Swaps in a nanobody against a Methanothrix anti-sigma factor

An aspartate stood out at this site: a charge on an exposed helix, with methionines one turn away and an arginine nearby. It belonged to the target, an anti-sigma regulatory factor (a serine/threonine protein kinase) from Methanothrix. Every structure and outcome here was computed, and none was measured in an assay.

Target sequence: MRGSFEMAAESRTESLAGIREFILSSTEGSALDRRERFRLMMAVDEAATNIIMYSGSVGIKIECRIYRDRAVVLLRDRGVAFNPLEAPAPEVDRPLEEREVGGLGIFFVRNLTDGAEYRREGDENLLTLTVRHRGGGA

Starting nanobody: QLQLVESGGGLVQAGGSLRLSCTASGSTGSMGWFRQGPGKEREFVAYIRGLDGFTYYADSVKGRFTISRDNAKNTLYLQMNSLKSEDTAVYYCAASDRYNPYLSVWGKGTRVTVSS

Co-folded model of the target and the binder:
């Protein structure tokens, strides 16, 4: 781990601009290129929006860990158990190919990141988002 | 139940412009445009968040495309300028449910063909 940055924010829409700036600042000088940093910022922005809208929490703690080849963001809240990565139980009779069409936010998180994990730890929701540097290919 | 209907696709010369529209049958949360080119996976184009109106663009279209929304008409727009052959694709409108983040709806798509 090459660095770690933390912030706390109130669980409200006015916090989203500060969260976006935190991600951009924390990843400045990391191995991530501009597209990778943008993907992480979008994924975090969408995840934080879901926490604000649906968890009932009063605050969000955000940690950004910088590794040689990736950035990892941890979002913690003490709201109700709410997994933004898990679609509701699939509606009956849906074709197999439609199971990938979840919520738009889930679509962004899964498509923008290289890893997304949810865990309930005691009274906290923990969402972990990972974006990796792919090297000079793009 | 929420439905999305795209319109405005067609054949256009490189360098030209098109405006896509997407009308929602009801209230939506965030909305976006995606596209799928021949032999390619569906890719992100532009997104506008329902909560605060914040917009995102893929790098490939930034400065050429503009997403906008008329909330009173439940209509999403994509103004596409300076079109390139690489923009040839089926363009899909997508929207999240305003009240359930696990629900999303996709339109059937509208075809854009850019000829050189």
């Amino acid at each position: 781990m090459r660095g770690s940055f933390e912030m706390a924010a109130e669980s409200r829409t006015e916090s989203l601009a500060g969260i976006r700036e935190f991600i951009l600042s924390s990843t400045e000088g990391s191995a991530l290129d501009r597209r990778e940093r943008f993907r992480l910022m979008m994924a975090v922005d969408e995840a934080a929006t879901n926490i604000i809208m649906y968890s009932g929490s009063v605050g969000i703690k955000i940690e950004c860990r910088i590794y040689r080849d990736r950035a990892v963001v941890l979002l913690r809240d003490r709201g109700v158990a709410f997994n933004p990565l898990e679609a509701p139980a699939p509606e009956v009779d849906r074709p197999l190919e439609e199971r990938e069409v979840g919520g738009l936010g889930i679509f962004f998180v899964r498509n923008l990141t290289d890893g997304a994990e949810y865990r309930r730890e005691g009274d906290e929701n923990l969402l972990t988002l990972t974006v990796r540097h792919r090297g000079g290919g793009a | 139940q929420l439905q999305l209907v795209e319109s405005g696709g067609g054949l256009v010369q490189a360098g030209g412009s098109l405006r896509l529209s997407c009308t929602a049958s009801g209230s939506t949360g965030s909305m976006g445009w995606f596209r799928q080119g021949p032999g390619k996976e569906r890719e992100f184009v532009a997104y506008i968040r329902g909560l605060d109106g914040f917009t995102y663009y893929a790098d490939s279209v930034k400065g050429r495309f503009t997403i906008s929304r008329d909330n009173a008409k439940n209509t999403l727009y994509l103004q596409m300028n300076s079109l390139k052959s690489e923009d040839t694709a089926v363009y899909y409108c997508a929207a999240s449910d305003r009240y359930n983040p696990y629900l999303s709806v996709w339109g059937k798509g509208t075809r854009v063909t850019v000829s050189s």

Numbering is sequential along each chain, not by an antibody scheme. That aspartate, target Asp45, initially met binder Arg49 and Tyr56. All swaps were in the binder, and each trial was compared with the parent sequence, meaning the best design up to then.

Trial 1, p.Phe54Glu + p.Tyr56Leu + p.Leu103Asn, was a predicted regression from the parent sequence. Binder Phe54 had rested against target Arg20, binder Tyr56 had touched target Met42 and hydrogen-bonded to Asp45, and binder Leu103 had grazed target Gly102 and Gly103. The variant could not be placed reliably, perhaps because two contacting rings were gone.

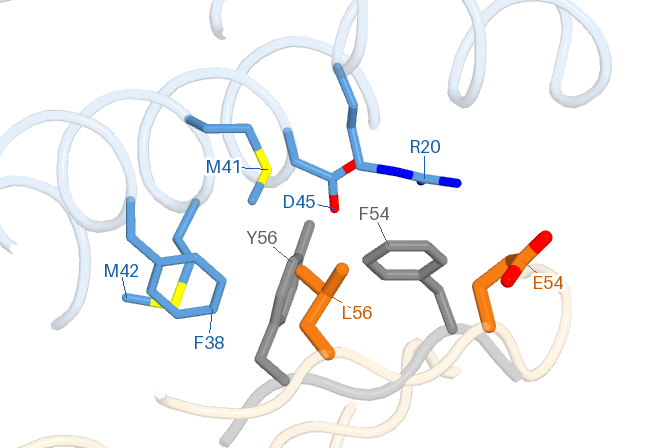
Swaps p.Tyr56Leu + p.Phe54Glu near target Arg20, Met42 and Asp45, with old side chains gray, new ones orange and target residues blue. In every panel, a dashed line is a polar contact in that particular model; the discussion ignores those that don't recur across predictions.

In trial 2, the model suggested that p.Leu51Lys + p.Asp97Arg left affinity lower than before. Binder Leu51 had lain against target Thr13 and Met53, while binder Asp97 had no consistent partner. No dependable pose emerged. A charge may have suited leucine's largely nonpolar patch poorly, though the swaps were not separated.

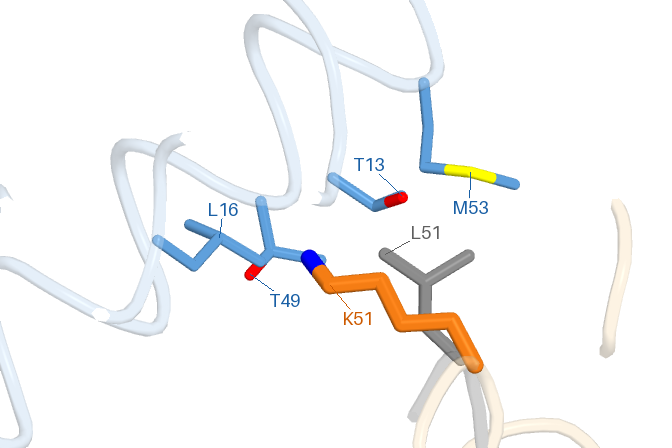
Swap p.Leu51Lys, laid onto the parent pose, near target Thr13, Leu16 and Met53.

Per the model, trial 3, p.Tyr99Asp + p.Asn100Tyr + p.Ser104Asn, probably lowered affinity. Of these CDR3 residues, only Ser104 had steady contacts, hydrogen-bonding to the backbone of target Gly102 and touching Gly103. The variant's placement was uncertain, leaving the cause open.

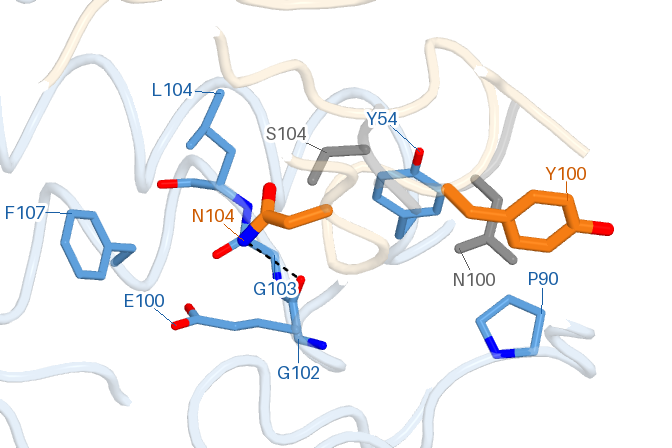
Swaps p.Ser104Asn + p.Asn100Tyr with target Tyr54, Gly102, Gly103 and Leu104.

Trial 4, p.Arg49Ile + p.Gly50Ser, was a large predicted improvement on the parent sequence. Binder Arg49, in CDR2, had formed a salt bridge with target Asp45 but also sat near the like charge of target Arg20. Isoleucine simply leaned against Asp45, and binder Ser50 brushed target Thr49 and Met53. Binder Leu51 gained contact with target Leu16 and Ile52, and binder Tyr47 with target Met42. Less repulsion and closer packing plausibly outweighed the lost salt bridge, although neither swap was tested alone. Both were carried forward.

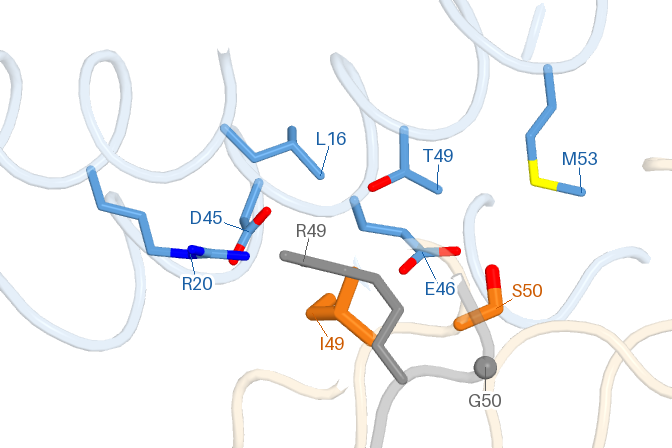
Swaps p.Arg49Ile + p.Gly50Ser with target Arg20, Asp45, Thr49 and Met53.

In trial 5, the model suggested that p.Ser30Asn + p.Arg98Tyr + p.Ser104Lys left affinity higher than before. In CDR1, Asn30 hydrogen-bonded to target Glu46, which serine had scarcely reached. Binder Tyr98 kept the backbone hydrogen bond to target Tyr54 and added contact with Met53. Binder Lys104 still touched target Leu104 but lost serine's bonds to Gly102, and binder Tyr47 lost its packing against target Glu46. The new bond and the ring against methionine may have offset those losses. All three swaps entered the parent sequence.

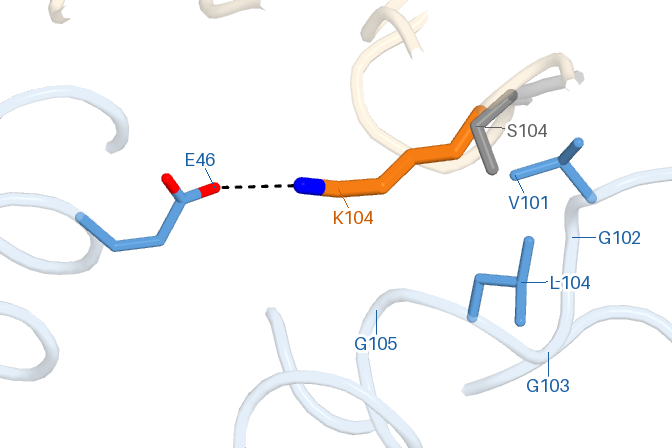
Swap p.Ser104Lys with target Glu46 and Val101 through Gly105.

Per the model, trial 6, p.Phe54Trp + p.Lys104Val + p.Val105Met, probably lowered affinity sharply. Binder Trp54 still lay against target Arg20, binder Val104 touched target Gly102 and Gly103 as well as Leu104, and binder Met105 newly reached target Arg99. These contacts did not explain the drop.

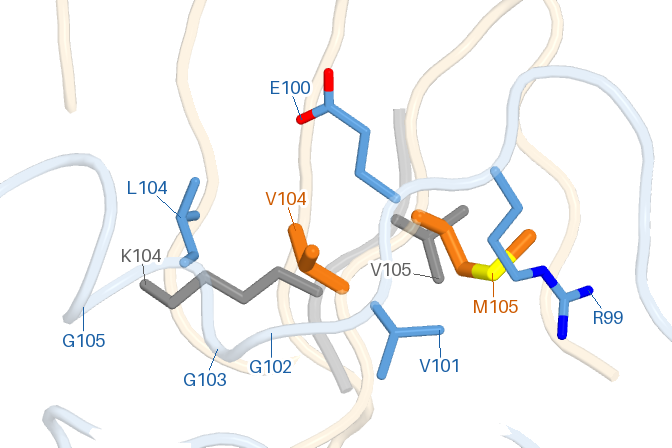
Swaps p.Lys104Val + p.Val105Met beside target Arg99 through Gly105.

Trial 7, p.Tyr56Val + p.Pro101Asp, was a large predicted regression. Binder Tyr56 had covered target Phe38, Met41 and Met42 while bonding to Asp45, and binder Pro101 had nestled against target Tyr54 and Phe82. No trustworthy pose remained. Valine lacks tyrosine's reach and hydroxyl, and aspartate is a poor match for nonpolar rings, so either could have hurt.

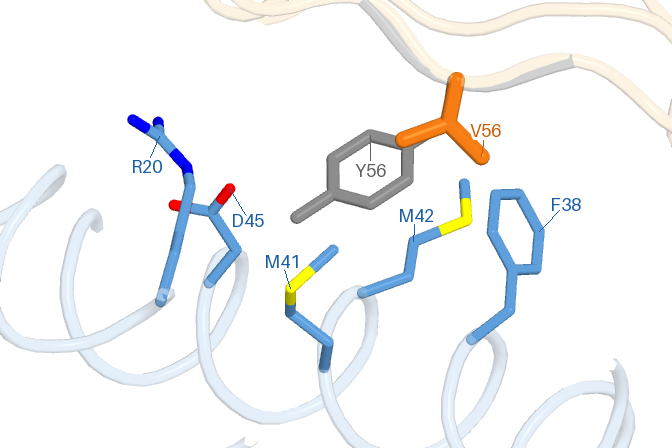
Swap p.Tyr56Val, laid onto the parent pose, near target Phe38, Met41, Met42 and Asp45.

In trial 8, the model suggested that p.Ile49Leu + p.Asp52Pro + p.Tyr102His left affinity far lower. Binder Ile49 had touched target Asp45, and binder Asp52 had formed a salt bridge with target Arg20. Binder Tyr102 had lain along target Phe82 and Glu86, bonding to the Asn83 backbone. The variant had no reliable placement. Proline's missing charge and histidine's shorter reach were both plausible causes.

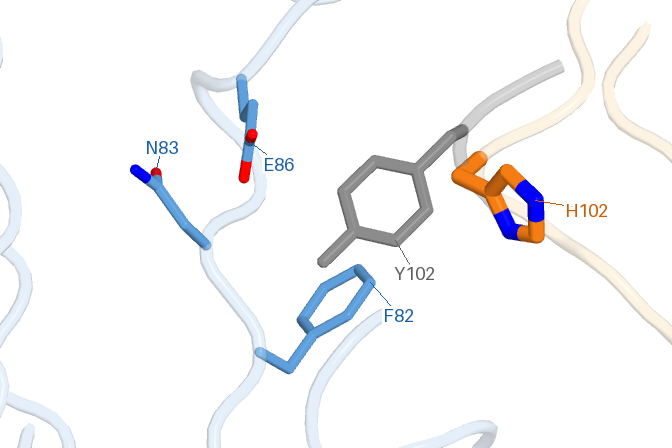
Swap p.Tyr102His, laid onto the parent pose, beside target Phe82, Asn83 and Glu86.

Per the model, trial 9, p.Asp97Leu + p.Lys104Val, probably lowered affinity. Binder Asp97 had made a backbone hydrogen bond to target Tyr54, which leucine only skimmed. Binder Val104 added contact with target Gly103, and binder Tyr102 added packing against target Asn83. The lost bond may have mattered more, since a side-chain swap can reposition the backbone.

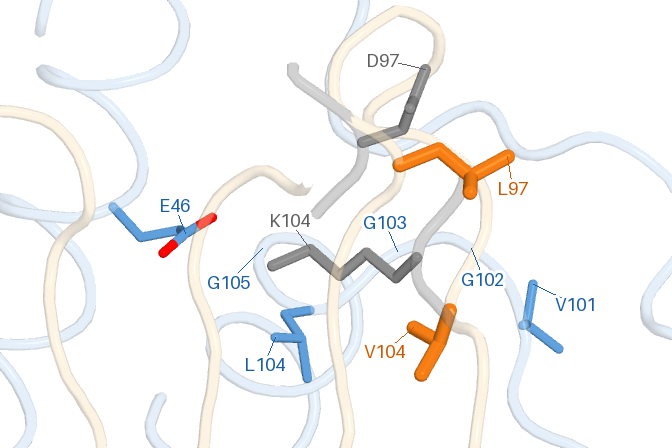
Swaps p.Lys104Val + p.Asp97Leu with target Glu46, Gly103 and Leu104.

Trial 10, p.Phe54Glu + p.Tyr102His + p.Val105Asn, was a large computed step back from the parent sequence. Binder Val105 had no regular partner, so suspicion fell on the rings that had met target Arg20 and the Phe82 loop. Glutamate might in principle pair with that arginine, but there was no credible pose to show it.

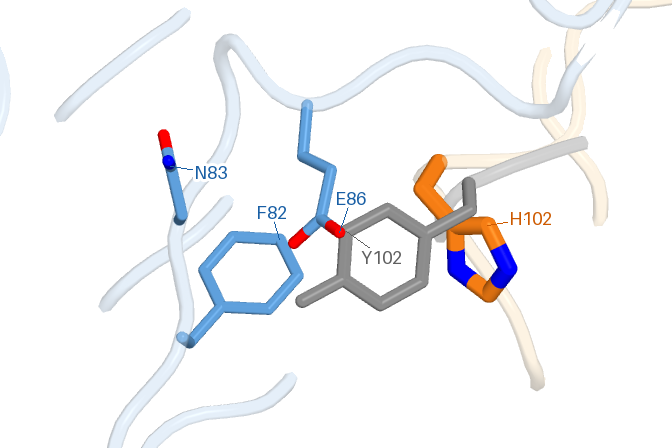
Swap p.Tyr102His, overlaid on the parent pose, with target Phe82, Asn83 and Glu86.

In trial 11, the model suggested that p.Ile49Tyr + p.Asp52Glu + p.Tyr56Glu left affinity much lower. The nanobody adopted a different pose. Its residue 49 moved from target Asp45 to Met42 and Phe108, and its residue 52 from target Leu16 and Arg20 to Phe38. Binder Glu56 formed salt bridges with target Arg35 and Arg39. Repulsion from target Asp45 may have encouraged the move, and the new bridges apparently did not compensate.

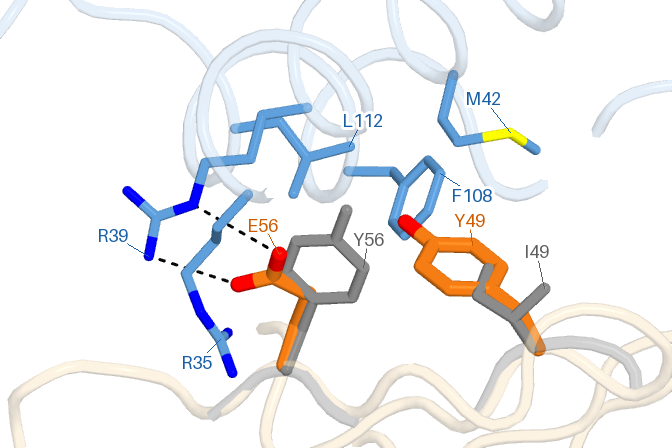
Swaps p.Tyr56Glu + p.Ile49Tyr, with the old binder laid onto the new pose, near target Arg35, Arg39, Met42 and Phe108.

Per the model, trial 12, p.Asp52Ser + p.Phe54Ile + p.Tyr56Val, probably cut affinity heavily. It removed the charge and the ring that had engaged target Arg20, along with the tyrosine bonded to target Asp45. The complex could not be modelled with confidence, and no single swap could be blamed.

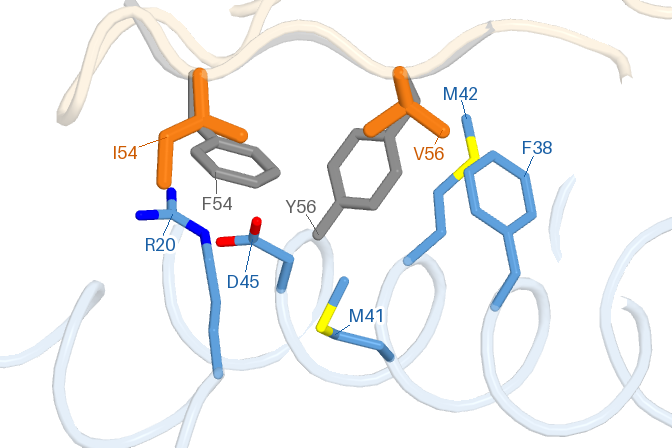
Swaps p.Tyr56Val + p.Phe54Ile, laid onto the parent pose, near target Arg20, Met42 and Asp45.

Trial 13, p.Gly29Tyr + p.Ile49Tyr + p.Phe54Arg, was a steep predicted regression. Binder Gly29 had just reached target Met53, while binder Ile49 and Phe54 had met target Asp45 and Arg20, respectively. With no convincing pose, crowding by the tyrosines and repulsion between arginines remained only possibilities.

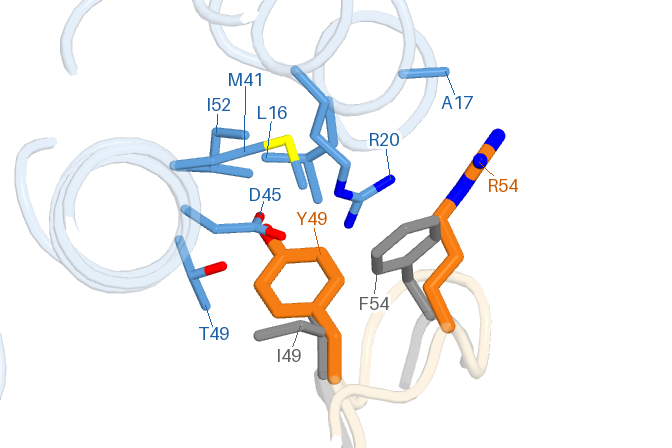
Swaps p.Ile49Tyr + p.Phe54Arg, laid onto the parent pose, near target Leu16, Arg20 and Asp45.

In trial 14, the model suggested that p.Phe54Arg + p.Lys104Asp left affinity far below the parent's. Binder Phe54 had leaned on target Arg20, and binder Lys104 on target Leu104. The new pose was unresolved. Arginine would bring a like charge toward Arg20, and aspartate lacks lysine's long aliphatic stem, so both may have contributed.

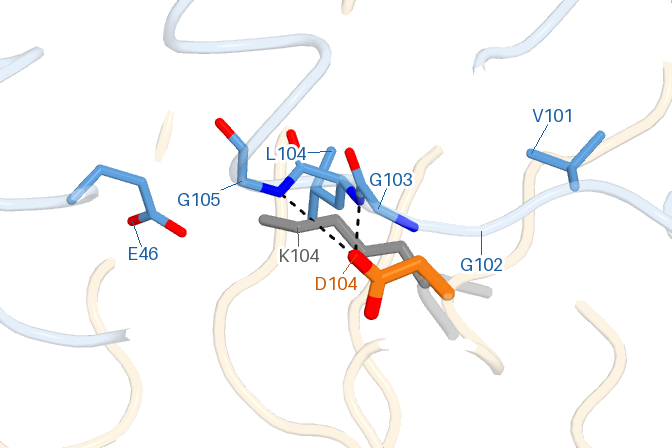
Swap p.Lys104Asp with target Glu46, Gly102 and Leu104.

Per the model, trial 15, p.Asn30Pro + p.Ile49Asp + p.Asp97Thr, probably lowered affinity. Binder Pro30 touched target Glu46 without asparagine's hydrogen bond, and binder Thr97 lost the bond to target Tyr54. Binder Asp49 bonded to target Thr49 but sat near the like charge of Asp45. The pose shifted, with binder Tyr47 trading its bond to target Glu46 for bonds to Asp45 and the Met42 backbone. Repulsion and lost contacts seemed to outweigh the gains.

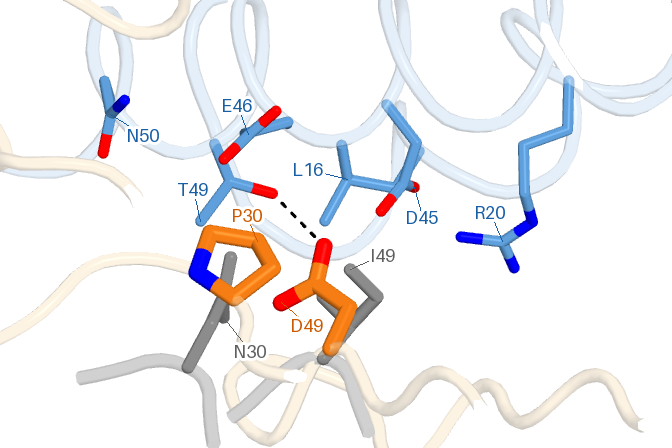
Swaps p.Ile49Asp + p.Asn30Pro with target Asp45, Glu46 and Thr49.

The best design came from trial 5 and carried p.Ser30Asn + p.Arg49Ile + p.Gly50Ser + p.Arg98Tyr + p.Ser104Lys. It was predicted to be far better than the start, with moderate confidence in its interface.

Final sequence: QLQLVESGGGLVQAGGSLRLSCTASGSTGNMGWFRQGPGKEREFVAYIISLDGFTYYADSVKGRFTISRDNAKNTLYLQMNSLKSEDTAVYYCAASDYYNPYLKVWGKGTRVTVSS

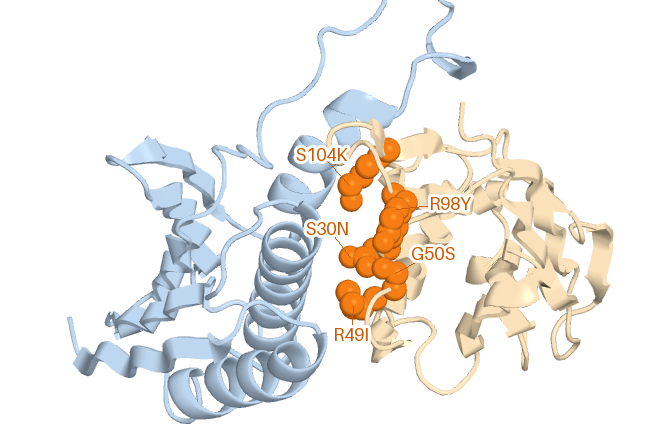
The whole final complex, with the target pale blue, the binder pale orange and side chains that differ from the start as orange spheres.

Overall, the predictions favored a binder with Tyr56 spanning the target helix from Phe38 to Asp45, nonpolar Leu51 against target Leu16, Ile52 and Met53, and acidic Asp52 plus aromatic Phe54 at target Arg20. They preferred uncharged Ile49 together with Ser50, even at the cost of a salt bridge. They also favored binder Asn30 and Tyr47 bonding to target Glu46, binder Asp97, Tyr98, Pro101 and Tyr102 around target Tyr54 and Phe82, and binder Lys104 against target Leu104.

The predictions disfavored variants that put charge at binder positions 49, 51, 54 or 56, replaced its Phe54, Tyr56 or Tyr102, or exchanged its Lys104 for valine or aspartate. Because swaps always came in groups, these preferences were inferences, but together they pointed toward keeping the aromatic contacts and avoiding like charges beside target Arg20 and Asp45.